Designing a minibinder against an exonuclease domain-containing protein

How can a small protein grip a surface where oily rings sit among charged and polar groups? It has to cover the rings closely without burying a charge or leaving a hydrogen bond unsatisfied. Such a site is found on our target, an exonuclease domain-containing protein from Pseudomonadota.

Target sequence: MRLIILDTETTGLSPAEGRIVEIAAVEMLDGKLTGREFHHLLNPEHPISEEITEIIGINNAMVAGKPIFADIAQAFIDFVGNDKLVVHNAEFDREFLDFEFFNIDLDWPHLSKPELWIDTLAYFKEKHPGERCSLDALCERYGIQEAEGTDLETVRSAKMLGMLYFAALQCGSFESELF

The starting binder, 94 residues long: MIIKIKVIEITEEGTTEYEFYLDDNGYLAFSGPEAYEIAKVLKEIVKEYLPTLTLKEIGKKFIKEIEEYLKENNEDAELEIEMEELTEEELLNQ

Predicted structure:
């Protein structure tokens, strides 16, 4: 089963205030990262505040010469194919993508197909009620170790999310007989 | 520059709030329960008039179109519509 693990960085907390400034997608086949990746730093076509830069580590100079979303949108669609997306807090990323695709008049059927979106935040909140379900907290709980390397933080986060989700499926398959 | 249009729709069933944002590049953002359908109409206005008209002039066309759309769907609705021009800095500080 092919899964696409997606993570984005945005210049705001909602599409009314911000744009996608970084997109990372990594391929997982049958629970293993294949090494295929889709990654772009994007020009959001508006200034990035110092406050946002402190949070996401991306400033105006880093994005000034980068492609805009329209330049990479079709390549992103092609990379995802018809496969499911795995996203931590999926509605957040889906909503930003919905606005980006809306504004470039490009149809992406995934946006209207909830069955193609796996929300790992919702998944882990159900399994661990009342506990912190940030990526970092969950990786610590499940013993997911960061891969050594030169990966950018967003690519690294997508890889860790993929490993986390698959580890949880293996634990859930074993433990589901007990619950 | 960004124009922000805030719409308050008041009916016997309650109050609904919509917001629409348009920047100099023609990027349209919005919020509200049925804002997507309204936004599709507004996007056509952007395509037709940008860059021929200013953002403020396009904003006035937005207001007229939003009023027509919402009144057609609920003839008894009371509408309060405000337009504000913002810099990117002012928007980010709100």

The site includes the target's helical Phe99, Phe102 and Asn103, with Ala16, Arg19, Pro47 and Asp105 in loops. All structures and effects on binding here are computed estimates, and none has been tested by experiment. Each candidate is made from the best design so far and compared with it, and substitutions are always in the binder.

1. Q: Tyr27, in the binder's third strand, rests against the target's Arg19 and Asn103. What happens if we change tyrosine 27 to glutamate? A: The candidate ranks far worse, with no reliable bound structure. Glutamate could in principle pair with arginine, but that apparently cannot replace the fit of tyrosine.

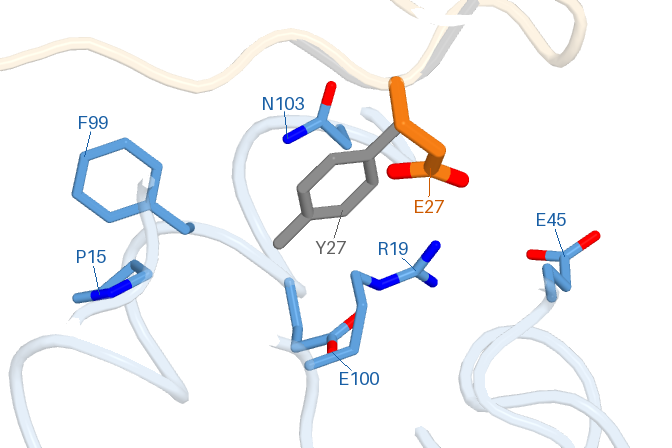
Tyrosine 27 to glutamate, overlaid on the earlier pose near target Arg19 and Asn103, with the old side chain gray, the new one orange and target residues blue. Only one of the repeated predictions is pictured each time, with dashes for its possible hydrogen bonds; only those that persist from model to model count as bonds in the text.

2. Q: Lys43, in the first helix, touches the target's Phe102 and Asn103 and hydrogen-bonds to the Asn103 backbone. How does lysine 43 to tyrosine fare? A: It ranks far worse, and its placement on the target is uncertain. A stiff ring probably cannot copy the way lysine's flexible chain delivers an amine to the backbone.

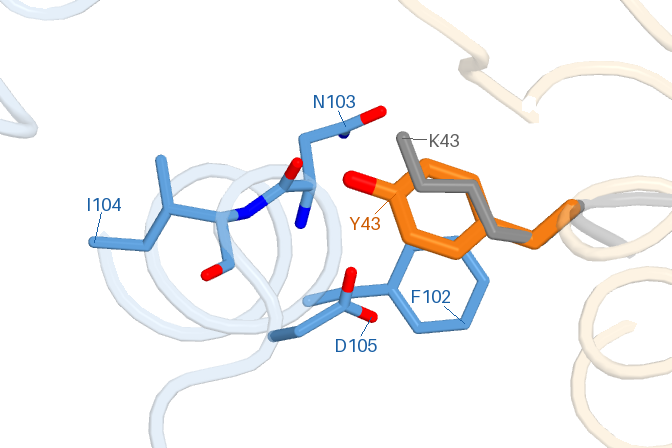
Lysine 43 to tyrosine, overlaid on the earlier pose near target Phe102, Asn103 and Asp105.

3. Q: In the same helix, Ala39 only grazes the target's Phe102. What follows from changing alanine 39 to lysine? A: The result ranks far worse. Lys39 does lie against Phe102, but the binder's Tyr36 loses its own contact with that ring. The longer chain may be crowding a space that suits a methyl group.

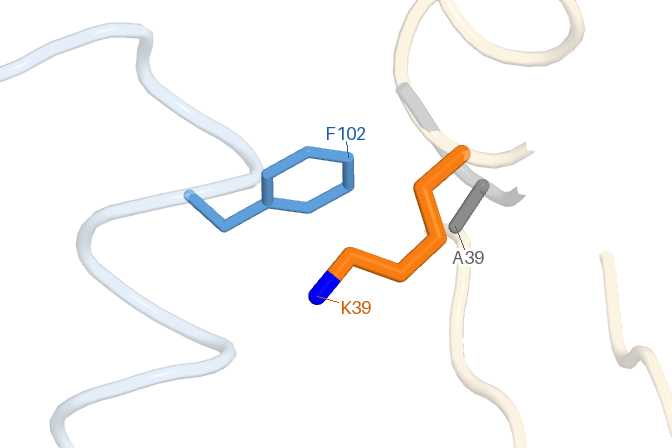
Alanine 39 to lysine, beside target Phe102.

4. Q: Suppose we change alanine 39 to valine, at the edge of the target's Phe102, and lysine 47 to tyrosine, where the first helix makes a salt bridge to the target's Asp105. What then? A: This pair ranks far worse and yields no trustworthy complex. Added bulk at 39 or the missing charge at 47 could be responsible. The starting design remains the best design so far.

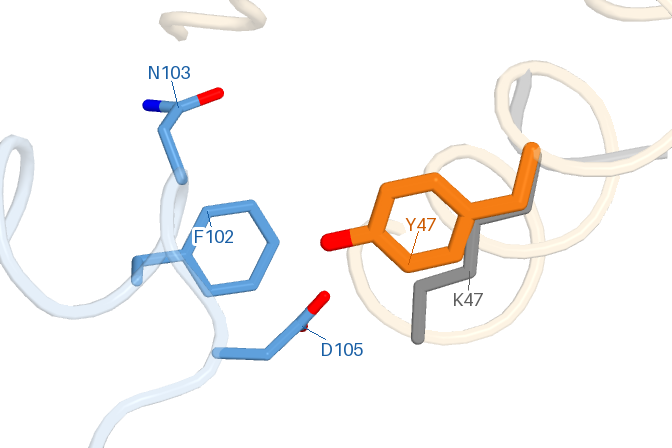
Lysine 47 to tyrosine, overlaid on the earlier pose near target Phe102, Asn103 and Asp105.

5. Q: Phe30, in the third strand, lies against the target's Phe99 and Phe102. What does phenylalanine 30 to alanine do? A: It ranks far better and becomes the best design so far. Ala30 only brushes the target's Pro15, Ala16 and Phe99, but the whole binder shifts. Its Ala29 gains contact with target Pro15, and its Tyr36 with target Asp98. There are apparent costs: binder Lys47 loses its salt bridge, Lys43 stops packing against target Asn103, and Glu19 approaches the like charge of target Glu17. The large ring probably kept the binder from settling into a better overall fit.

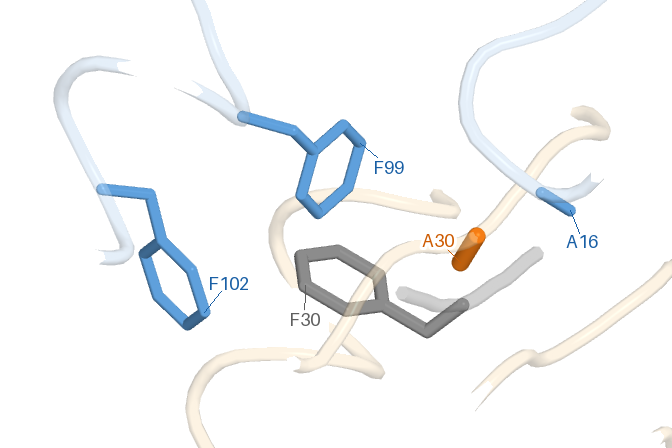
Phenylalanine 30 to alanine, with target Ala16, Phe99 and Phe102.

6. Q: Next door, Ser31 lightly touches the target's Ser14 and Ala16. How does serine 31 to valine compare? A: The candidate ranks far worse. Val31 still only skims Ala16. The binder's Asn25 and Lys43 gain hydrogen bonds to the target backbone and Tyr27 reaches target Phe99, but Ala29 and Ala39 both lose that ring. A branched side chain may disturb the close seating of these alanines.

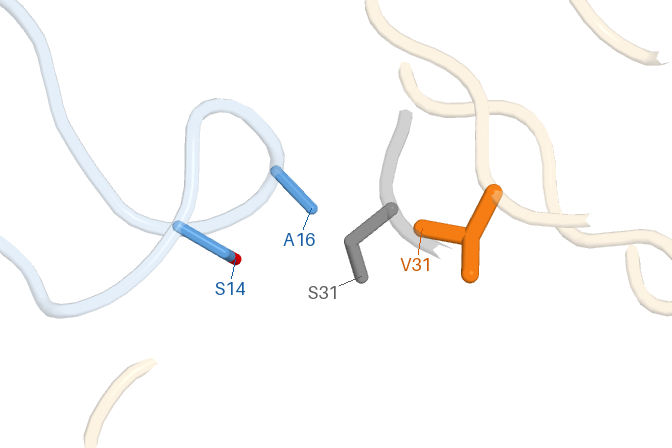
Serine 31 to valine, with target Ser14 and Ala16.

7. Q: Tyr27 lies against the target's Arg19 and Asn103, while its strand neighbor Leu28 touches target Phe102 and makes a backbone hydrogen bond to Asn103. What about tyrosine 27 to arginine with leucine 28 to isoleucine? A: Together they rank far worse. Both positions keep their partners, but Arg27 brings positive charge close to Arg19, and the binder's Ala29 trades target Phe99 for Ala16. Repulsion is plausible, although this pair cannot tell us which substitution matters.

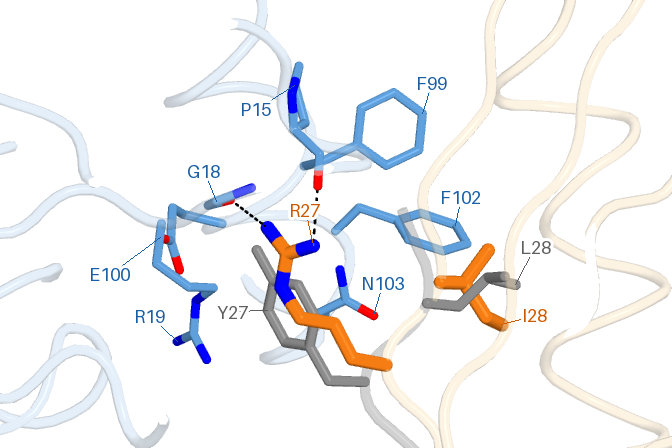
Tyrosine 27 to arginine and leucine 28 to isoleucine, with target Arg19, Phe102 and Asn103.

8. Q: Lys43 now lies against the target's Phe102, hydrogen-bonds to its backbone and forms a salt bridge with Asp105. The binder's terminal Gln94 hardly reaches target Ser49 and Glu51. What comes of lysine 43 to tryptophan with glutamine 94 to serine? A: The candidate ranks far worse, without a dependable binding pose. Position 43 is the likelier cause, since it had more to lose, but the two are not separated.

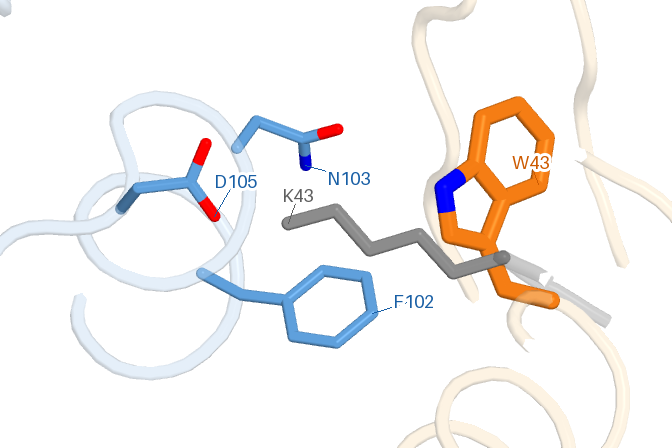
Lysine 43 to tryptophan, overlaid on the earlier pose near target Phe102, Asn103 and Asp105.

9. Q: Ala30 brushes the target's Pro15, Ala16 and Phe99, and Tyr36, in the first helix, covers target Asp98, Phe99 and Phe102. What if we change alanine 30 to phenylalanine and tyrosine 36 to lysine? A: This combination ranks worse. Phe30 again meets both target rings, while Lys36 pairs with Asp98 and keeps Phe102 but loses Phe99. The binder shifts and regains several starting contacts, including the Lys47 salt bridge, as its Ala29 leaves target Pro15 and its Ala39 leaves Phe99. Added salt bridges seem not to make up for the altered seating, though either substitution may contribute.

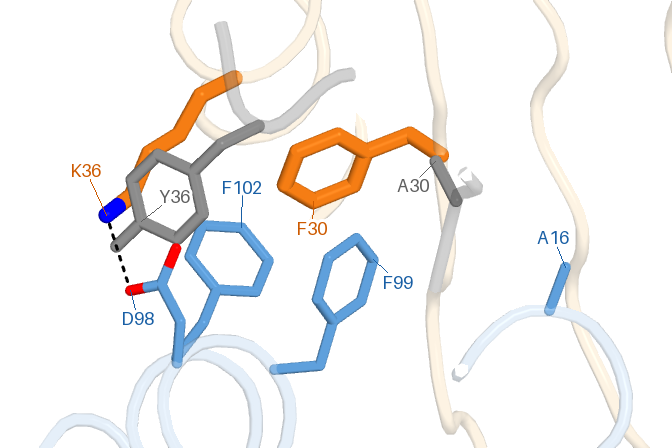
Tyrosine 36 to lysine and alanine 30 to phenylalanine, with target Ala16, Asp98, Phe99 and Phe102.

10. Q: Tyr21, in the second strand, rests on the target's Ala16, and Ala30 sits lightly against that residue, Pro15 and Phe99. How does tyrosine 21 to isoleucine fare alongside alanine 30 to leucine? A: It ranks far worse, and no convincing complex emerges. Leucine may bring back unwanted bulk at 30, but we cannot exclude an effect of Ile21.

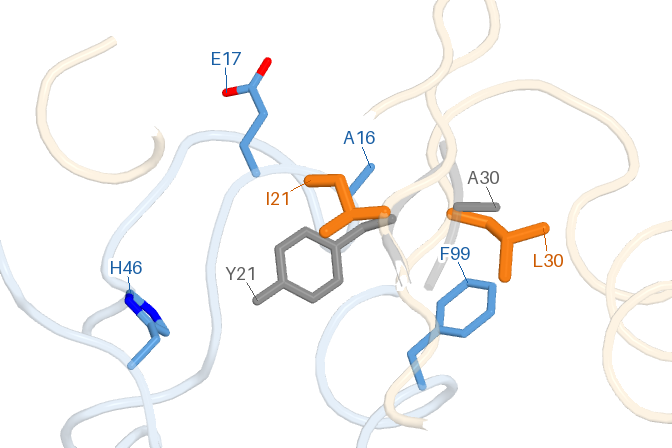
Alanine 30 to leucine and tyrosine 21 to isoleucine, overlaid on the earlier pose near target Ala16, Glu17 and Phe99.

11. Q: Consider tyrosine 27 to aspartate with leucine 28 to asparagine, where the old residues cover the target's Arg19, Asn103 and Phe102. Where does that leave us? A: With a candidate that ranks far worse and has no well-defined pose. Two short polar side chains probably cover this surface poorly, although their separate effects are unknown.

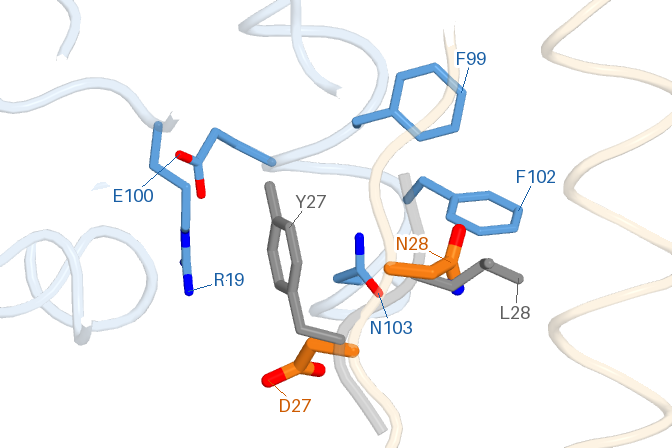
Leucine 28 to asparagine and tyrosine 27 to aspartate, overlaid on the earlier pose near target Arg19, Phe102 and Asn103.

12. Q: Changing tyrosine 27 to phenylalanine keeps the ring that meets the target's Arg19 and Asn103 and removes the hydroxyl. What is the effect? A: The design ranks far worse, and its position on the target becomes uncertain. An aromatic ring alone seems insufficient. The hydroxyl may suit these polar surroundings, but the modeled contacts show no specific bond that explains its importance.

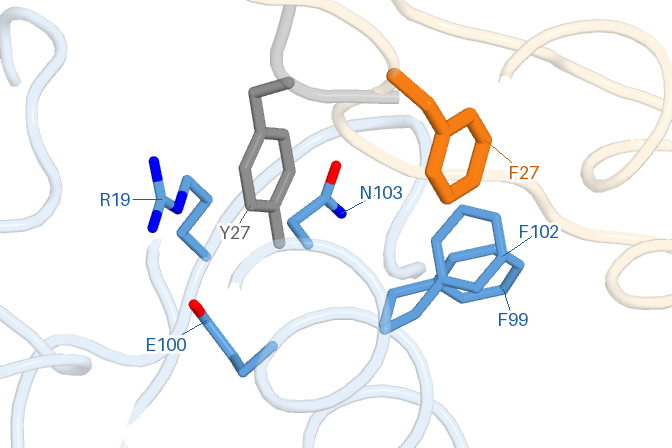
Tyrosine 27 to phenylalanine, overlaid on the earlier pose near target Arg19, Glu100 and Asn103.

13. Q: Leu28 touches the target's Phe102 and bonds through its backbone to Asn103. What does leucine 28 to isoleucine do by itself? A: It ranks far worse. Ile28 keeps both interactions, yet despite some gains elsewhere, binder Ala29 loses target Phe99 and binder Tyr36 loses Asp98. Branching nearer the backbone may change how the strand sits. This substitution could therefore account for the result of candidate 7 without any repulsion.

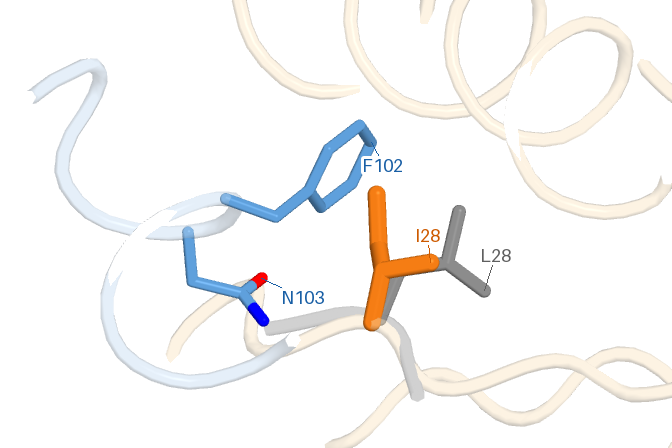
Leucine 28 to isoleucine, with target Phe102 and Asn103.

14. Q: In the present pose, Lys43 engages the target's Phe102 and Asp105. How does lysine 43 to tyrosine fare in this setting? A: Again it ranks far worse, with no reliable bound arrangement. The result in both settings suggests that a flexible, positive side chain suits this spot better than a ring.

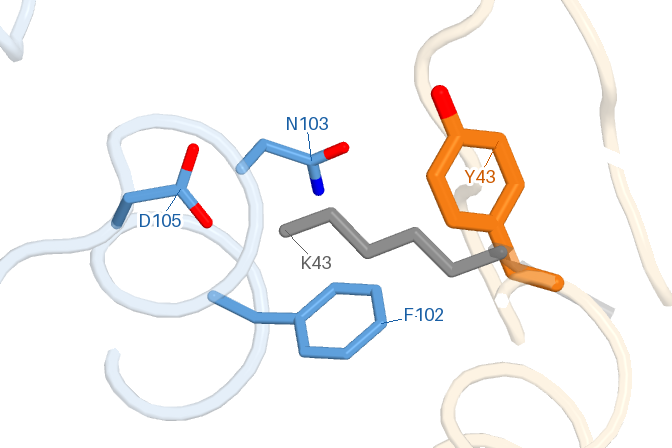
Lysine 43 to tyrosine, overlaid on the earlier pose near target Phe102, Asn103 and Asp105.

15. Q: Tyr21 rests on the target's Ala16, and Tyr36 on its Asp98, Phe99 and Phe102. What happens with tyrosine 21 to valine and tyrosine 36 to phenylalanine? A: The pair ranks better, and both are carried into the new best design so far. Val21 and Phe36 keep the same partners, so the contacts do not explain the gain. Purely nonpolar side chains may suit these patches, but neither substitution can be credited alone.

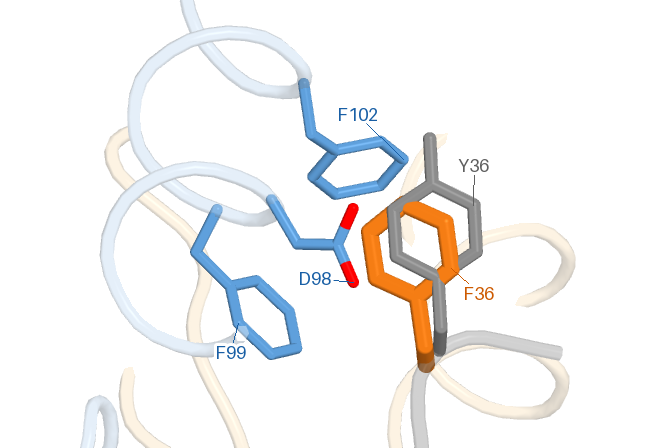
Tyrosine 36 to phenylalanine, with target Asp98, Phe99 and Phe102.

16. Q: The binder's Glu19, in the second strand, touches target Ala16 and lies near the negative charge of target Glu17. What does glutamate 19 to leucine change? A: It ranks about the same and is not kept. Leu19 retains the Ala16 contact and removes the pairing of like charges, which suggests that the repulsion costs little.

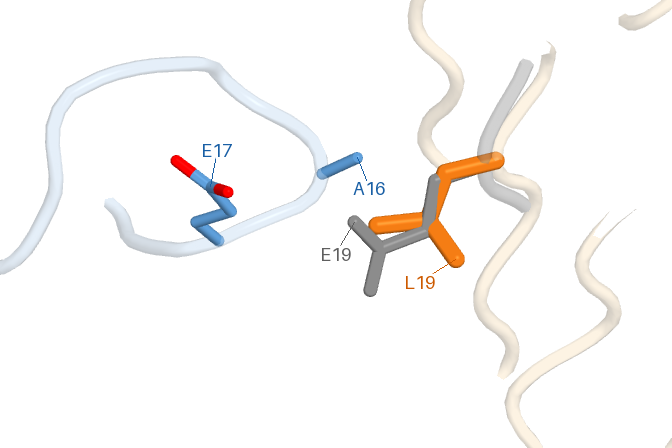
Glutamate 19 to leucine, with target Ala16 and Glu17.

17. Q: Tyr27 now touches the target's Arg19, Glu100 and Asn103, and Leu91, in the third helix, rests on target Pro47. How do tyrosine 27 to histidine and leucine 91 to isoleucine compare? A: This candidate ranks worse. His27 packs against Arg19 and Asn103 and hydrogen-bonds to both, but no longer reaches Glu100, while Ile91 has no consistent target contact. Lost packing at either position may outweigh the new bonds.

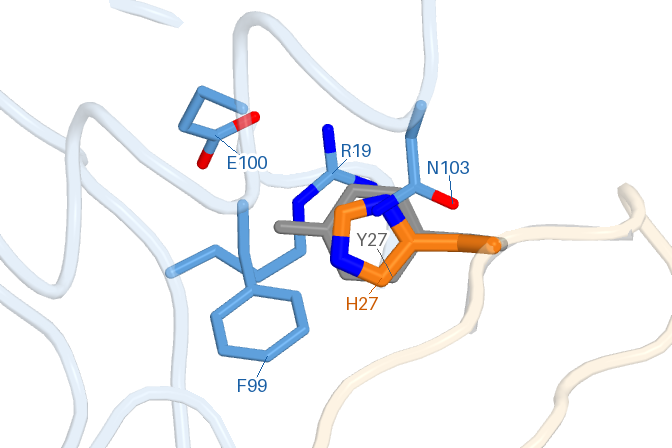
Tyrosine 27 to histidine, with target Arg19, Glu100 and Asn103.

18. Q: With Val21 and Phe36 in place, Leu28 still meets the target's Phe102 and Asn103. What does leucine 28 to isoleucine do here? A: It ranks worse. Ile28 preserves those contacts and binder Lys40 gains Phe102, but binder Ala39 loses target Phe99. As before, the change in branching seems to loosen the fit around that ring.

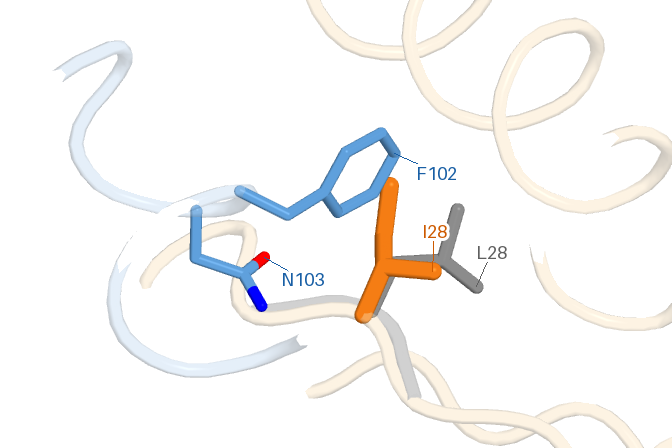
Leucine 28 to isoleucine, with target Phe102 and Asn103.

The overall best is candidate 15, which carries phenylalanine 30 to alanine, tyrosine 21 to valine and tyrosine 36 to phenylalanine. It ranks far better than the start, and its interface is predicted with confidence.

Final sequence: MIIKIKVIEITEEGTTEYEFVLDDNGYLAASGPEAFEIAKVLKEIVKEYLPTLTLKEIGKKFIKEIEEYLKENNEDAELEIEMEELTEEELLNQ

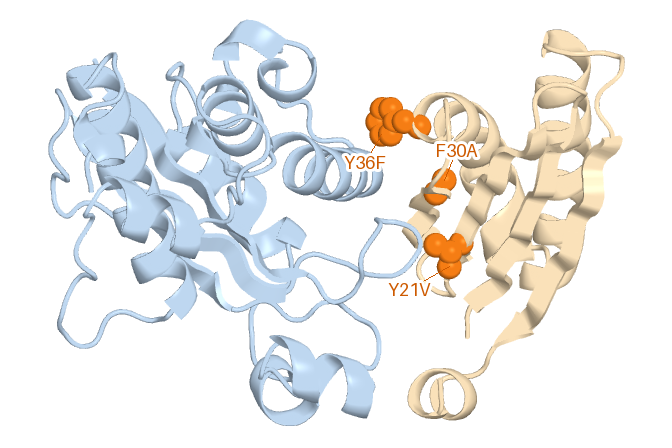
The whole final complex, with the target pale blue, the binder pale orange and the side chains that differ from the start as orange spheres.

What, then, does this target want? The predictions favor a close nonpolar fit around its Phe99 and Phe102, supplied by binder Leu28 and Phe36 with small alanines at 29, 30 and 39. At the polar rim they favor tyrosine at 27, against target Arg19, Glu100 and Asn103, a backbone hydrogen bond from 28 to Asn103, and lysine at 43 to reach the Phe102 backbone and Asp105. Binder Val21 covers target Ala16, with either glutamate or leucine tolerated at 19, while Glu88, Leu91 and Leu92 rest on target Pro47.

The predictions disfavor extra bulk at 30 and 39, valine at 31, isoleucine at 28, aromatic rings at 43 and every replacement tried at 27, though some were seen only in pairs. Here, how the binder sits around the two target phenylalanines appears to matter more for predicted binding than an added salt bridge or hydrogen bond.